Target, the DUF732 domain-containing protein from Mycobacterium sp. GA-2829: MHALMGGAAQTPPAAPASALCGTVRLPATDAMHPMYVVAGDVGCDEAGSVVNRYLMDPGLERAGNTQAAEFLGWLCVSPTAVSAEVSGYAISCSRDDDEIQVK

Starting antibody Fv, with heavy (H:) and light (L:) chains each numbered sequentially: VH: QVQLQQSDAELVKPGASVKISCKASGYTSLLLIIHWVKQKPEQGLEWIGYIVVQFGVTKYNEKFKGKATLTADKSSSTAYMQLNSLTSEDSAVYFCKMDPGGYWGQGTTLTVSS VL: DIVMTQSQKFMSTSLGNRVSVTCKASQNVLSLVAWFQQKPGQSPKTLIYSASNRYSGVPDRFTGSGSGTDFTLTINNVQSEDLAEYFCQQSFSLSLTFGGGTKLEIK

Predicted complex (target, then binder):
């Protein structure tokens, strides 16, 4: 695992470094889904807080069929059923180099 | 290696439209956000908007609504920016910027000249 | 809009010196500030994200600090290749805004 970034030599995080950070109950399925940190340095506690806020904060504006929401620099989306078939995840959140997925 | 490859410089007449492309390659992220940024000579950087390539979700700087239209082709990992009704004020270098990773494209110079 | 202000447009220094580029946000942006270097005729290059995190490959003489509204990029032991313009950027809102830039000249 390595996230190597720099001047002209910025590189992506190493692909196999996804870390399982527990499970999350999703309203659409009423089931527990695994949550992963797939890129960056975000810890599991923060990742859980981000996803929980995306799912539960009634004050967030959620736009369109993907329920896109921005908060505290994060952008989270929930793919539609069609898009989820292609993407393989139910929720994706990103901020800078950090990426969280619920599958 | 991650690369953002932008289309070549354009020389166009006032009133025309242009479509600038930004192709991402070498990334591993499943969620690709492409921001578009304008830089005029001796001026700062100005945010135009972003598009989430996988889903077509867009957000625009109010100043550029009606001027810029952002689209994407998920299958080729390419974002596009169309600029309409060009005037000399649109002459600038336009960059795409990728999240995650903070990578920048090489820039596309647009010259609007009669 | 969140306004990012770099009060110094130009700074001049000598090789080996330490310089600090400052950036003030019009509201609390947490630590969600990035710093970019742009050399003449080139695209920007990201140096720092989240106020203090260097991207890999960025020399350790570049350090970032600050939170809330006041942010600083410090360049220690300035080298000739550091001749560039430096910009701050906030991403607290994904409607990105940038500082006006600080041009560093090396005498």
């Amino acid at each position: 695992m390595h996230a190597l970034m720099g001047g002209a030599a910025q590189t992506p995080p190493a692909a196999p470094a996804s870390a399982l950070c527990g499970t999350v109950r999703l309203p659409a399925t009423d089931a527990m889904h695994p949550m992963y940190v797939v890129a960056g340095d975000v810890g599991c506690d923060e990742a859980g807080s981000v996803v929980n806020r995306y799912l539960m904060d009634p004050g967030l504006e959620r736009a369109g069929n993907t329920q896109a929401a921005e908060f505290l620099g994060w952008l989270c989306v929930s793919p539609t059923a069609v898009s989820a078939e292609v993407s393989g995840y139910a929720i994706s959140c990103s901020r800078d180099d950090d990426e969280i997925q619920v599958k | 290696q991650v690369q953002l490859q932008q289309s070549d410089a354009e020389l166009v007449k006032p009133g025309a439209s242009v479509k600038i492309s930004c192709k991402a390659s070498g990334y591993t992220s499943l969620l690709l956000i492409i921001h578009w940024v304008k830089q005029k000579p001796e001026q700062g950087l100005e945010w135009i908007g972003y598009i989430v390539v996988q889903f077509g979700v867009t957000k625009y700087n109010e100043k550029f609504k009606g001027k810029a239209t952002l689209t994407a082709d998920k299958s080729s990992s390419t974002a596009y920016m169309q600029l309409n009704s060009l005037t000399s004020e649109d002459s600038a270098v336009y960059f795409c910027k990728m999240d995650p990773g903070g990578y920048w494209g090489q820039g596309t110079t647009l010259t609007v000249s009669s | 809009d969140i306004v990012m202000t770099q009060s110094q447009k130009f700074m001049s220094t000598s090789l080996g010196n330490r310089v600090s580029v400052t950036c003030k946000a019009s509201q609390n942006v947490l630590s969600l500030v990035a710093w970019f270097q742009q050399k003449p005729g080139q695209s920007p290059k990201t140096l720092i994200y989240s106020a203090s995190n260097r991207y890999s490959g960025v020399p350790d003489r570049f350090t970032g600090s600050g939170s809330g509204t006041d942010f600083t990029l410090t360049i220690n032991n300035v080298q000739s290749e550091d001749l560039a313009e430096y910009f701050c950027q906030q991403s607290f809102s994904l409607s990105l805004t940038f500082g006006g830039g600080t041009k560093l000249e090396i005498k």

All structures and binding effects here are computed, so treat them as plausible estimates rather than measurements.

## Round 1: L:Y55R/L:F92R

In CDR-L2, L:Tyr55 rests against the target's Asp97 (unprefixed residues are always the target's). In CDR-L3, L:Phe92 packs on Leu72 and pairs backbone to backbone with Gly73. With both swapped to arginine, predicted binding improves greatly over the starting design, and this variant becomes the current lead.

L:Arg55 forms a salt bridge with Asp97, while L:Arg92 keeps the phenylalanine's contacts. Elsewhere, L:Tyr49 settles against Asp96 and the L:Leu94 backbone hydrogen-bonds to Glu70. A positive charge beside this acidic loop is a plausible source of the gain, though the swaps are not separated.

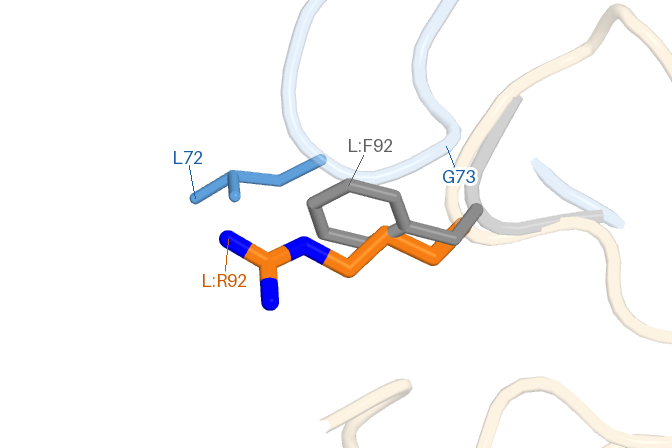
L:F92R beside Leu72 and Gly73, with the old side chain in gray, the new one in orange and target residues in blue. Only one of the repeated predictions is pictured each time, with dashes for its possible hydrogen bonds; some don't hold up in repeat predictions, and the text doesn't count them.

## Round 2: H:Y50F/H:K59H

Both CDR-H2 residues engage Glu70 on a target strand, H:Tyr50 by a hydrogen bond and H:Lys59 by packing and a salt bridge. Against the current lead, the variant is predicted to bind far more weakly.

No reliable bound arrangement emerges. Phenylalanine lacks the hydroxyl, and histidine is shorter than lysine and mostly neutral, so Glu70 probably loses both partners.

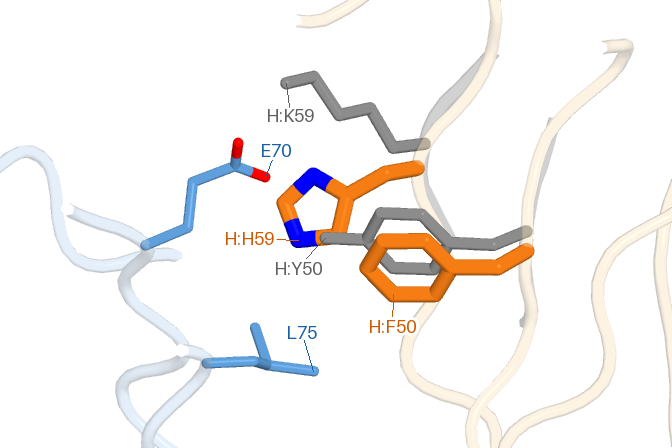
H:Y50F/H:K59H overlaid on the earlier design's pose, near Glu70 and Leu75.

## Round 3: L:L32I/L:S91Y

L:Leu32 in CDR-L1 lies against Arg95, and L:Ser91 in CDR-L3 only grazes Gly73 and Asp96. In this variant, the modelled association is much weaker than in the current lead.

L:Ile32 leaves Arg95 for Leu72, L:Tyr91 packs and hydrogen-bonds with Asp96, and H:Leu31 reaches Val77. Losing the Arg95 contact or crowding a small site may outweigh these additions.

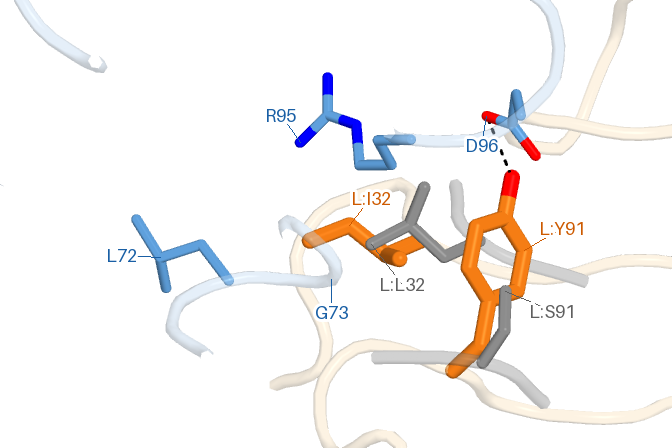
L:L32I/L:S91Y with Leu72, Gly73, Arg95 and Asp96.

## Round 4: L:V33L/L:L94Q

L:Val33 in CDR-L1 has no consistent target contact. L:Leu94 in CDR-L3 packs on Glu70 and bonds to it through the backbone. Relative to the current lead, computed binding deteriorates sharply.

L:Gln94 keeps those contacts and adds a hydrogen bond to the Gly73 backbone, while L:Leu33 stays off the target. H:Ser29 gains a bond to Glu99, but L:Tyr49 loses Asp96. These contacts do not readily explain so large a drop.

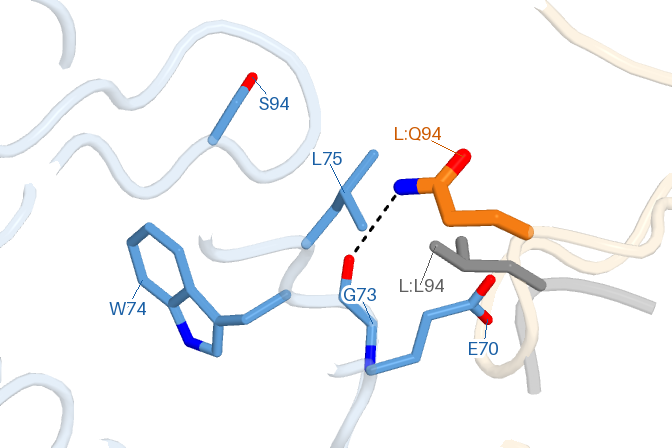
L:L94Q among Glu70, Gly73, Trp74 and Leu75.

## Round 5: H:L30I/L:R55Y

H:Leu30 in CDR-H1 leans on Tyr89, and L:Arg55 holds the salt bridge to Asp97. Set beside the current lead, the variant is expected to bind far less tightly.

H:Ile30 keeps Tyr89 and adds a backbone hydrogen bond to Glu99, and H:Leu31 gains Ser94. The restored L:Tyr55, however, hardly reaches Asp97. The missing salt bridge is the likelier cause, consistent with round 1.

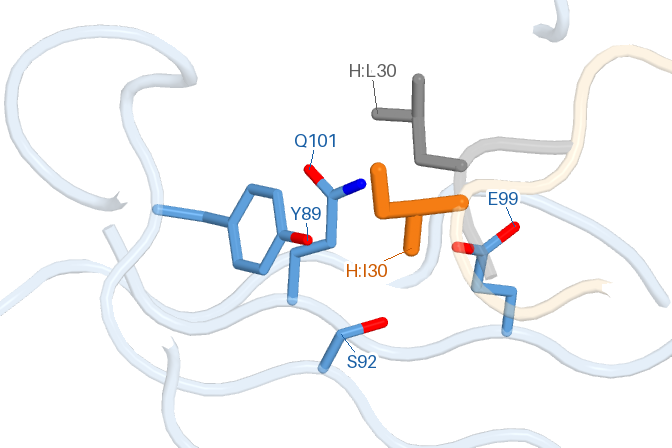
H:L30I near Tyr89, Ser92, Glu99 and Gln101.

## Round 6: H:S29H/H:L30D

In CDR-H1, H:Ser29 just brushes Glu99, while H:Leu30 packs on Tyr89. In the variant, the predicted interaction is stronger than in the current lead, so both swaps are carried forward.

H:His29 packs on Ala39 and hydrogen-bonds to the Asp97 backbone. H:Asp30 bonds to Gln101 and, through its backbone, to Glu99, while H:Val52 now meets Leu75. The histidine's longer reach and the new polar contacts may offset the cost of placing an aspartate near the negative Glu99.

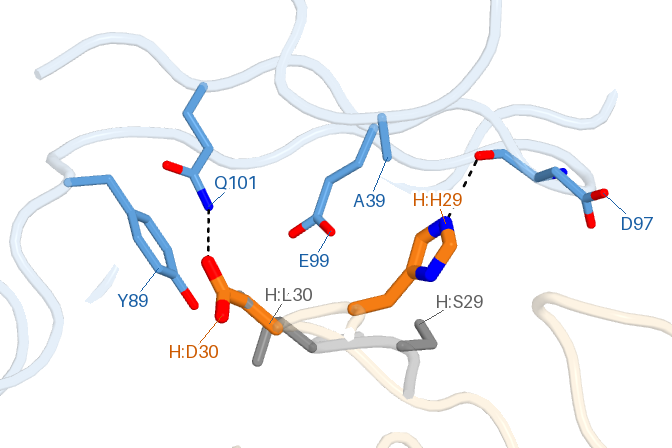
H:S29H/H:L30D with Ala39, Tyr89, Asp97, Glu99 and Gln101.

## Round 7: H:D30S/H:P100L

H:Asp30 bonds to Gln101 and Glu99 despite sharing the latter's charge. H:Pro100 in CDR-H3 skims Asp96 and Asp97. Compared with the current lead, modelled binding deteriorates.

H:Ser30 gives up Gln101 but packs on Tyr89 and hydrogen-bonds to Ser92 and Glu99. H:Leu100 and H:His29 pack on Asp97, and H:Leu31 on Val77 and Ser92. The contacts alone do not explain the loss, although leucine may shield Asp97 from water without offering it a polar partner.

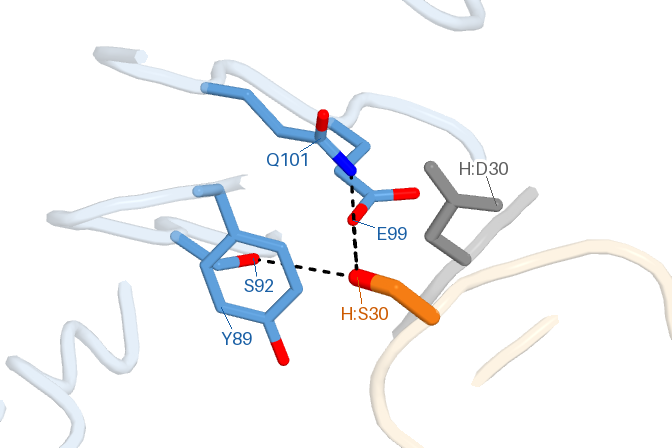
H:D30S near Tyr89, Ser92, Glu99 and Gln101.

## Round 8: H:F55P/H:Y103V

H:Phe55 in CDR-H2 covers Thr66, Val77, Pro79 and Tyr89, whereas H:Tyr103 at the end of CDR-H3 makes no lasting target contact. Against the current lead, the variant is predicted to bind much more weakly.

Its placement on the target is uncertain. Proline cannot span this largely nonpolar patch as an aromatic ring does, and it may bend the loop. An indirect effect of H:Val103 remains possible.

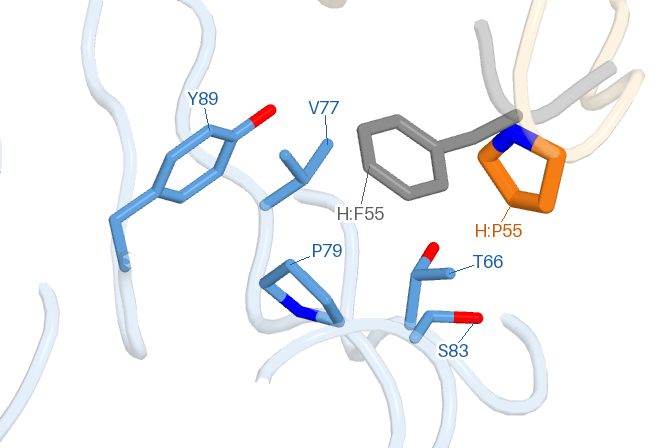
H:F55P overlaid on the earlier design's pose, with Thr66, Val77, Pro79 and Tyr89.

## Round 9: H:V52I/L:L94W

H:Val52 in CDR-H2 touches Leu75, and L:Leu94 now packs on Glu70, Gly73 and Leu75, keeping its backbone bond to Glu70. In this variant, the computed association is far weaker than in the current lead.

No dependable complex is obtained. Both swaps add bulk around Leu75, so overcrowding is a reasonable guess.

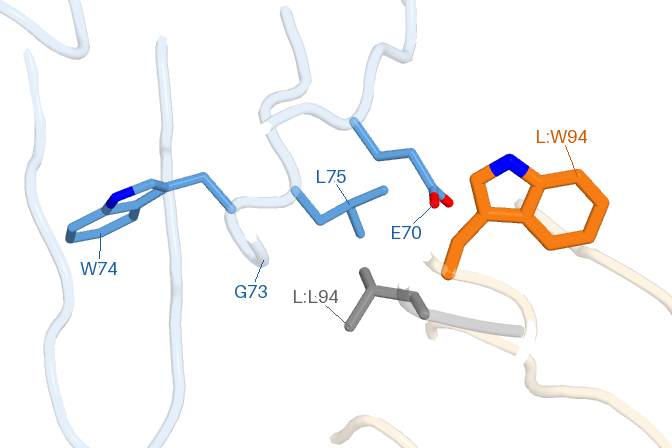
L:L94W overlaid on the earlier design's pose, beside Glu70, Gly73, Trp74 and Leu75.

## Round 10: H:H29N/L:R55Y

H:His29 contacts Ala39 and the Asp97 backbone, and L:Arg55 pairs with the Asp97 carboxylate. Relative to the current lead, predicted binding falls steeply.

The binder has no well-defined position. Both swaps disturb partners of Asp97, which probably loosens the hold on that loop. L:R55Y has now accompanied a large loss in different backgrounds, strengthening the case for a positive charge there.

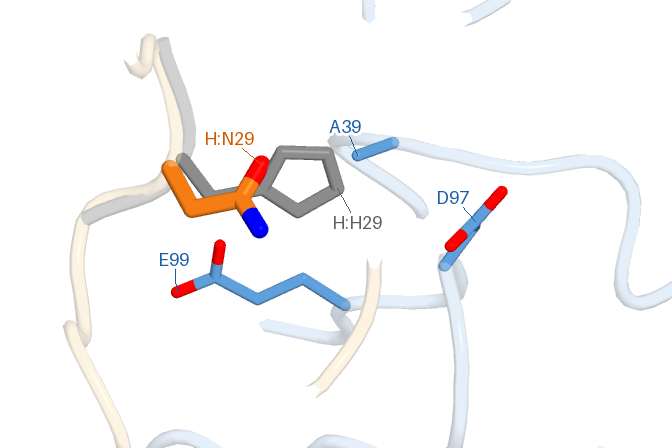
H:H29N overlaid on the earlier design's pose, near Ala39, Asp97 and Glu99.

## Round 11: L:S93R/L:L94W

In CDR-L3, L:Ser93 makes only glancing contact with Glu70, while L:Leu94 sits against Glu70, Gly73 and Leu75. Measured against the current lead, the variant is expected to bind far less tightly.

L:Arg93 forms no salt bridge and still scarcely meets Glu70. L:Trp94 keeps the leucine's contacts, reaches Trp74 and hydrogen-bonds to the Gly73 backbone. Meanwhile H:Tyr50 replaces H:Val52 on Leu75, and H:Val57 moves from Ala68 to Thr66. The large indole may be displacing CDR-H2, which would also fit round 9.

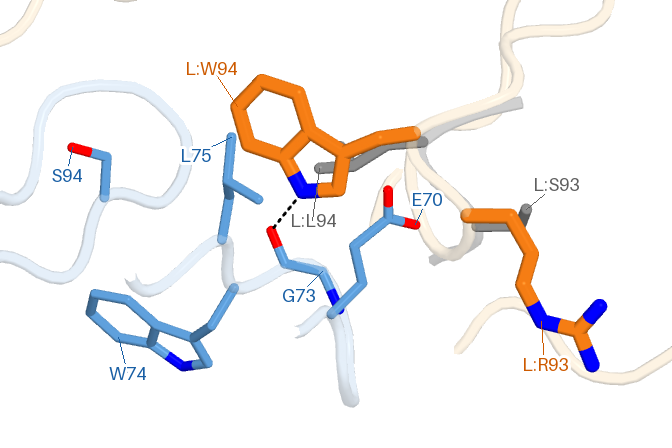
L:S93R/L:L94W with Glu70, Gly73, Trp74 and Leu75.

## Round 12: H:P100R/L:L94G

H:Pro100 lies at the fringe of Asp96 and Asp97, and L:Leu94 fills the space by Glu70, Gly73 and Leu75. In the variant, the modelled interaction is much weaker than in the current lead.

The bound geometry is unreliable. Arginine should suit its acidic surroundings, so suspicion falls on glycine, which removes the leucine's packing and makes CDR-L3 more flexible.

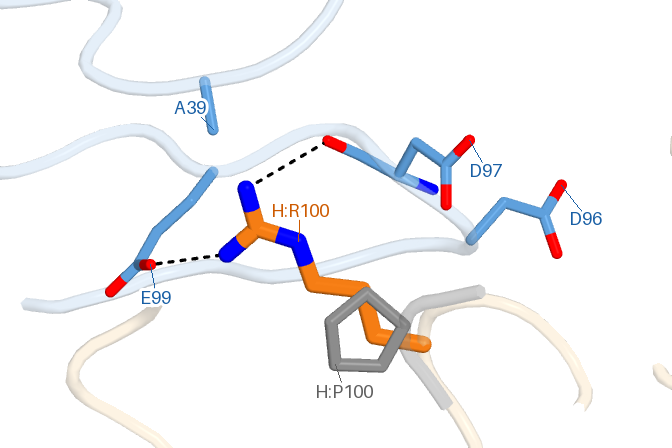
H:P100R near Ala39, Asp96, Asp97 and Glu99.

## Round 13: H:Y50F/L:L30T

H:Tyr50 hydrogen-bonds to Glu70, and L:Leu30 in CDR-L1 rests on Leu72. Compared with the current lead, computed binding deteriorates greatly.

No convincing docked structure results. As in round 2, the hydroxyl serving Glu70 is gone, this time with H:Lys59 intact. That points to the hydroxyl, but the shorter threonine may also forfeit hydrophobic contact with Leu72.

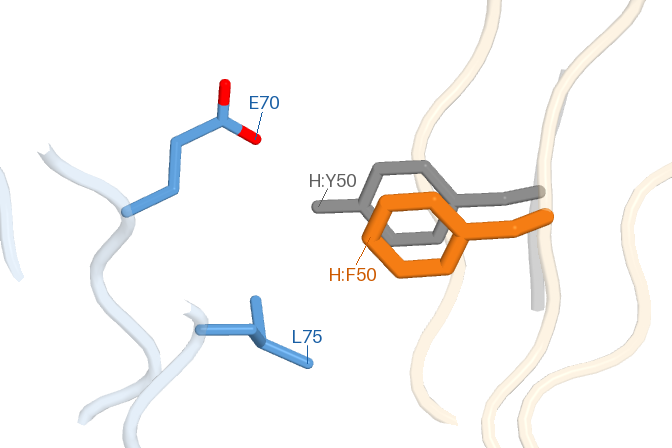
H:Y50F overlaid on the earlier design's pose, beside Glu70 and Leu75.

## Round 14: H:V52Y/H:Y103T

H:Val52 packs on Leu75, while H:Tyr103 has no regular partner on the target. Against the current lead, the variant is predicted to bind far more weakly.

Again the complex is poorly determined. Tyrosine may be too large for the valine's place, echoing round 9. However, replacing H:Tyr103 also accompanied the loss in round 8, so it may support the antibody's own structure.

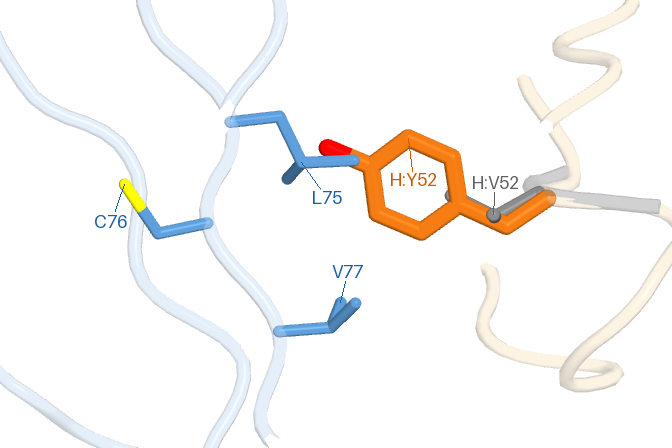
H:V52Y overlaid on the earlier design's pose, near Leu75, Cys76 and Val77.

## Round 15: H:D30L/H:P100K

H:Asp30 bonds to Gln101 and Glu99, close to the latter's negative charge, and H:Pro100 only grazes Asp96 and Asp97. In this variant, the predicted association is stronger than in the current lead, and it takes over that role.

H:Lys100 forms a salt bridge with Glu99, packs on Asp97 and Glu99, and hydrogen-bonds to Ser94 and the backbones of Asp96 and Asp98. The restored H:Leu30 packs on Ala39 and Glu99, and H:Leu31 gains Val77, Ser92 and Ser94. H:His29 loses its hold on Ala39 and Asp97, as does H:Val52 on Leu75. Removing a negative charge and adding a positive one probably both suit this acidic stretch.

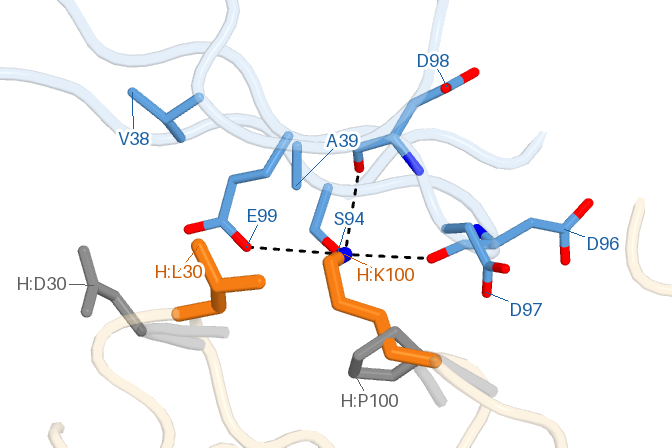
H:D30L/H:P100K with Ala39, Ser94, Asp96, Asp97, Asp98 and Glu99.

## Round 16: H:K100A/L:S50H

H:Lys100 ties together Ser94 and the stretch from Asp96 to Glu99, while L:Ser50 in CDR-L2 hydrogen-bonds to Asp96. Relative to the current lead, modelled binding drops sharply.

No trustworthy binding mode appears. Alanine can supply neither the lysine's charge nor its side-chain hydrogen bonds, and histidine may be too bulky for the serine's site.

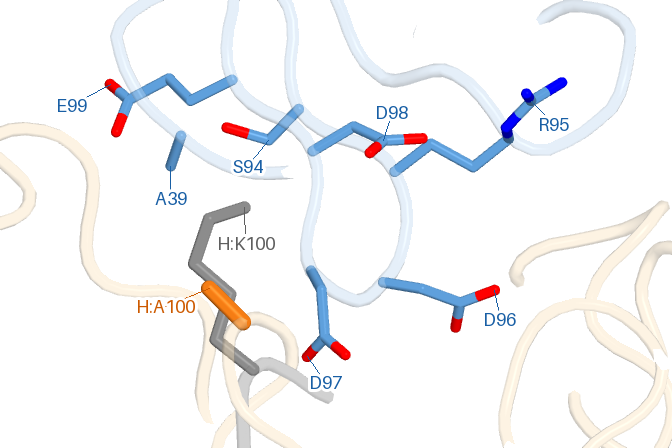
H:K100A near Ser94, Asp96, Asp97, Asp98 and Glu99.

## Round 17: H:D99E/H:K100P

In CDR-H3, H:Asp99 lightly touches Asp96 and Asp97, next to H:Lys100 with its hydrogen bonds and its salt bridge to Glu99. Set beside the current lead, the variant is expected to bind much less tightly.

H:Glu99 brings its negative charge close to Asp96, and H:Pro100 hardly engages the loop. H:Leu31 stops packing on Ser92 and Glu99, and H:Tyr50 on Glu70. Added repulsion probably compounds the loss of the lysine.

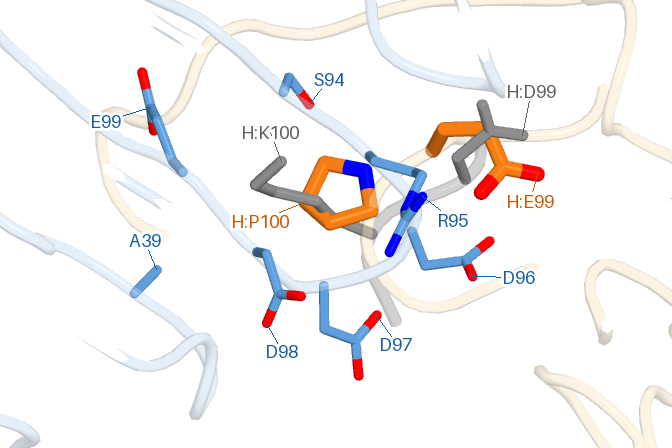
H:D99E/H:K100P with Ser94, Asp96, Asp97, Asp98 and Glu99.

## Round 18: H:K100R/L:R92L

H:Lys100 engages Ser94 and Asp96 through Glu99. L:Arg92 packs on Leu72 and pairs with the Gly73 backbone. In the variant, the predicted interaction is about as strong as in the current lead, which stays in place.

H:Arg100 preserves the Glu99 salt bridge and the Ser94 hydrogen bond, though its backbone partner is now Asp97. L:Leu92 reproduces the arginine's contacts. Unless opposing effects cancel, either long basic residue serves at H:100 and charge is dispensable at L:92. This also supports suspecting L:R55 as the helpful residue in round 1 and L:Gly94 as the harmful one in round 12.

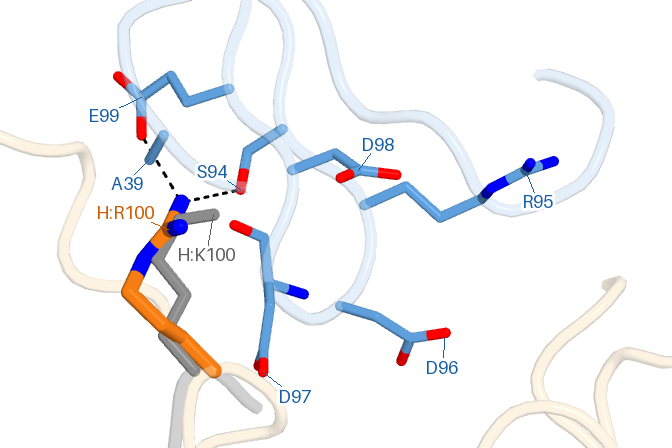
H:K100R near Ser94, Asp96, Asp97, Asp98 and Glu99.

## The overall best design

The round 15 design is the overall best, with a confidently modelled interface and far better predicted binding than the start. Its net swaps are H:S29H/H:P100K/L:Y55R/L:F92R.

Final sequence: VH: QVQLQQSDAELVKPGASVKISCKASGYTHLLLIIHWVKQKPEQGLEWIGYIVVQFGVTKYNEKFKGKATLTADKSSSTAYMQLNSLTSEDSAVYFCKMDKGGYWGQGTTLTVSS VL: DIVMTQSQKFMSTSLGNRVSVTCKASQNVLSLVAWFQQKPGQSPKTLIYSASNRRSGVPDRFTGSGSGTDFTLTINNVQSEDLAEYFCQQSRSLSLTFGGGTKLEIK

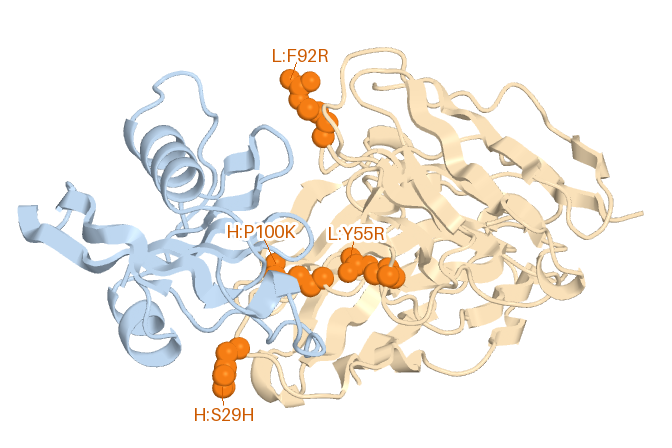
The whole final complex, with the target in pale blue, the binder in pale orange and side chains that differ from the start as orange spheres.

## What this target wants

Because every round pairs swaps, preferences at single positions are inferences. Above all, the predictions favor positive charge facing the acidic stretch from Asp96 to Glu99: arginine at L:55 for Asp97, and lysine or arginine at H:100 for Glu99. Small, polar L:Ser50 serves Asp96, and Glu70 appears to want the hydroxyl of H:Tyr50 and the charge of H:Lys59.

Around these polar anchors, the predictions favor well-fitted hydrophobic side chains. Keep aromatic H:Phe55 over Val77, Pro79 and Tyr89, and leucines at H:30, H:31, L:30, L:32 and L:94. Position L:92 accepts varied side chains that pack on Leu72 while the backbone pairs with Gly73.

The predictions argue against extra bulk at H:52 or L:94, glycine or glutamine at L:94, and extending a negative charge toward Asp96. Avoid stripping the acidic residues of their partners, and be cautious with L:Val33 and H:Tyr103, since variants that change them fare poorly even though neither steadily touches the target.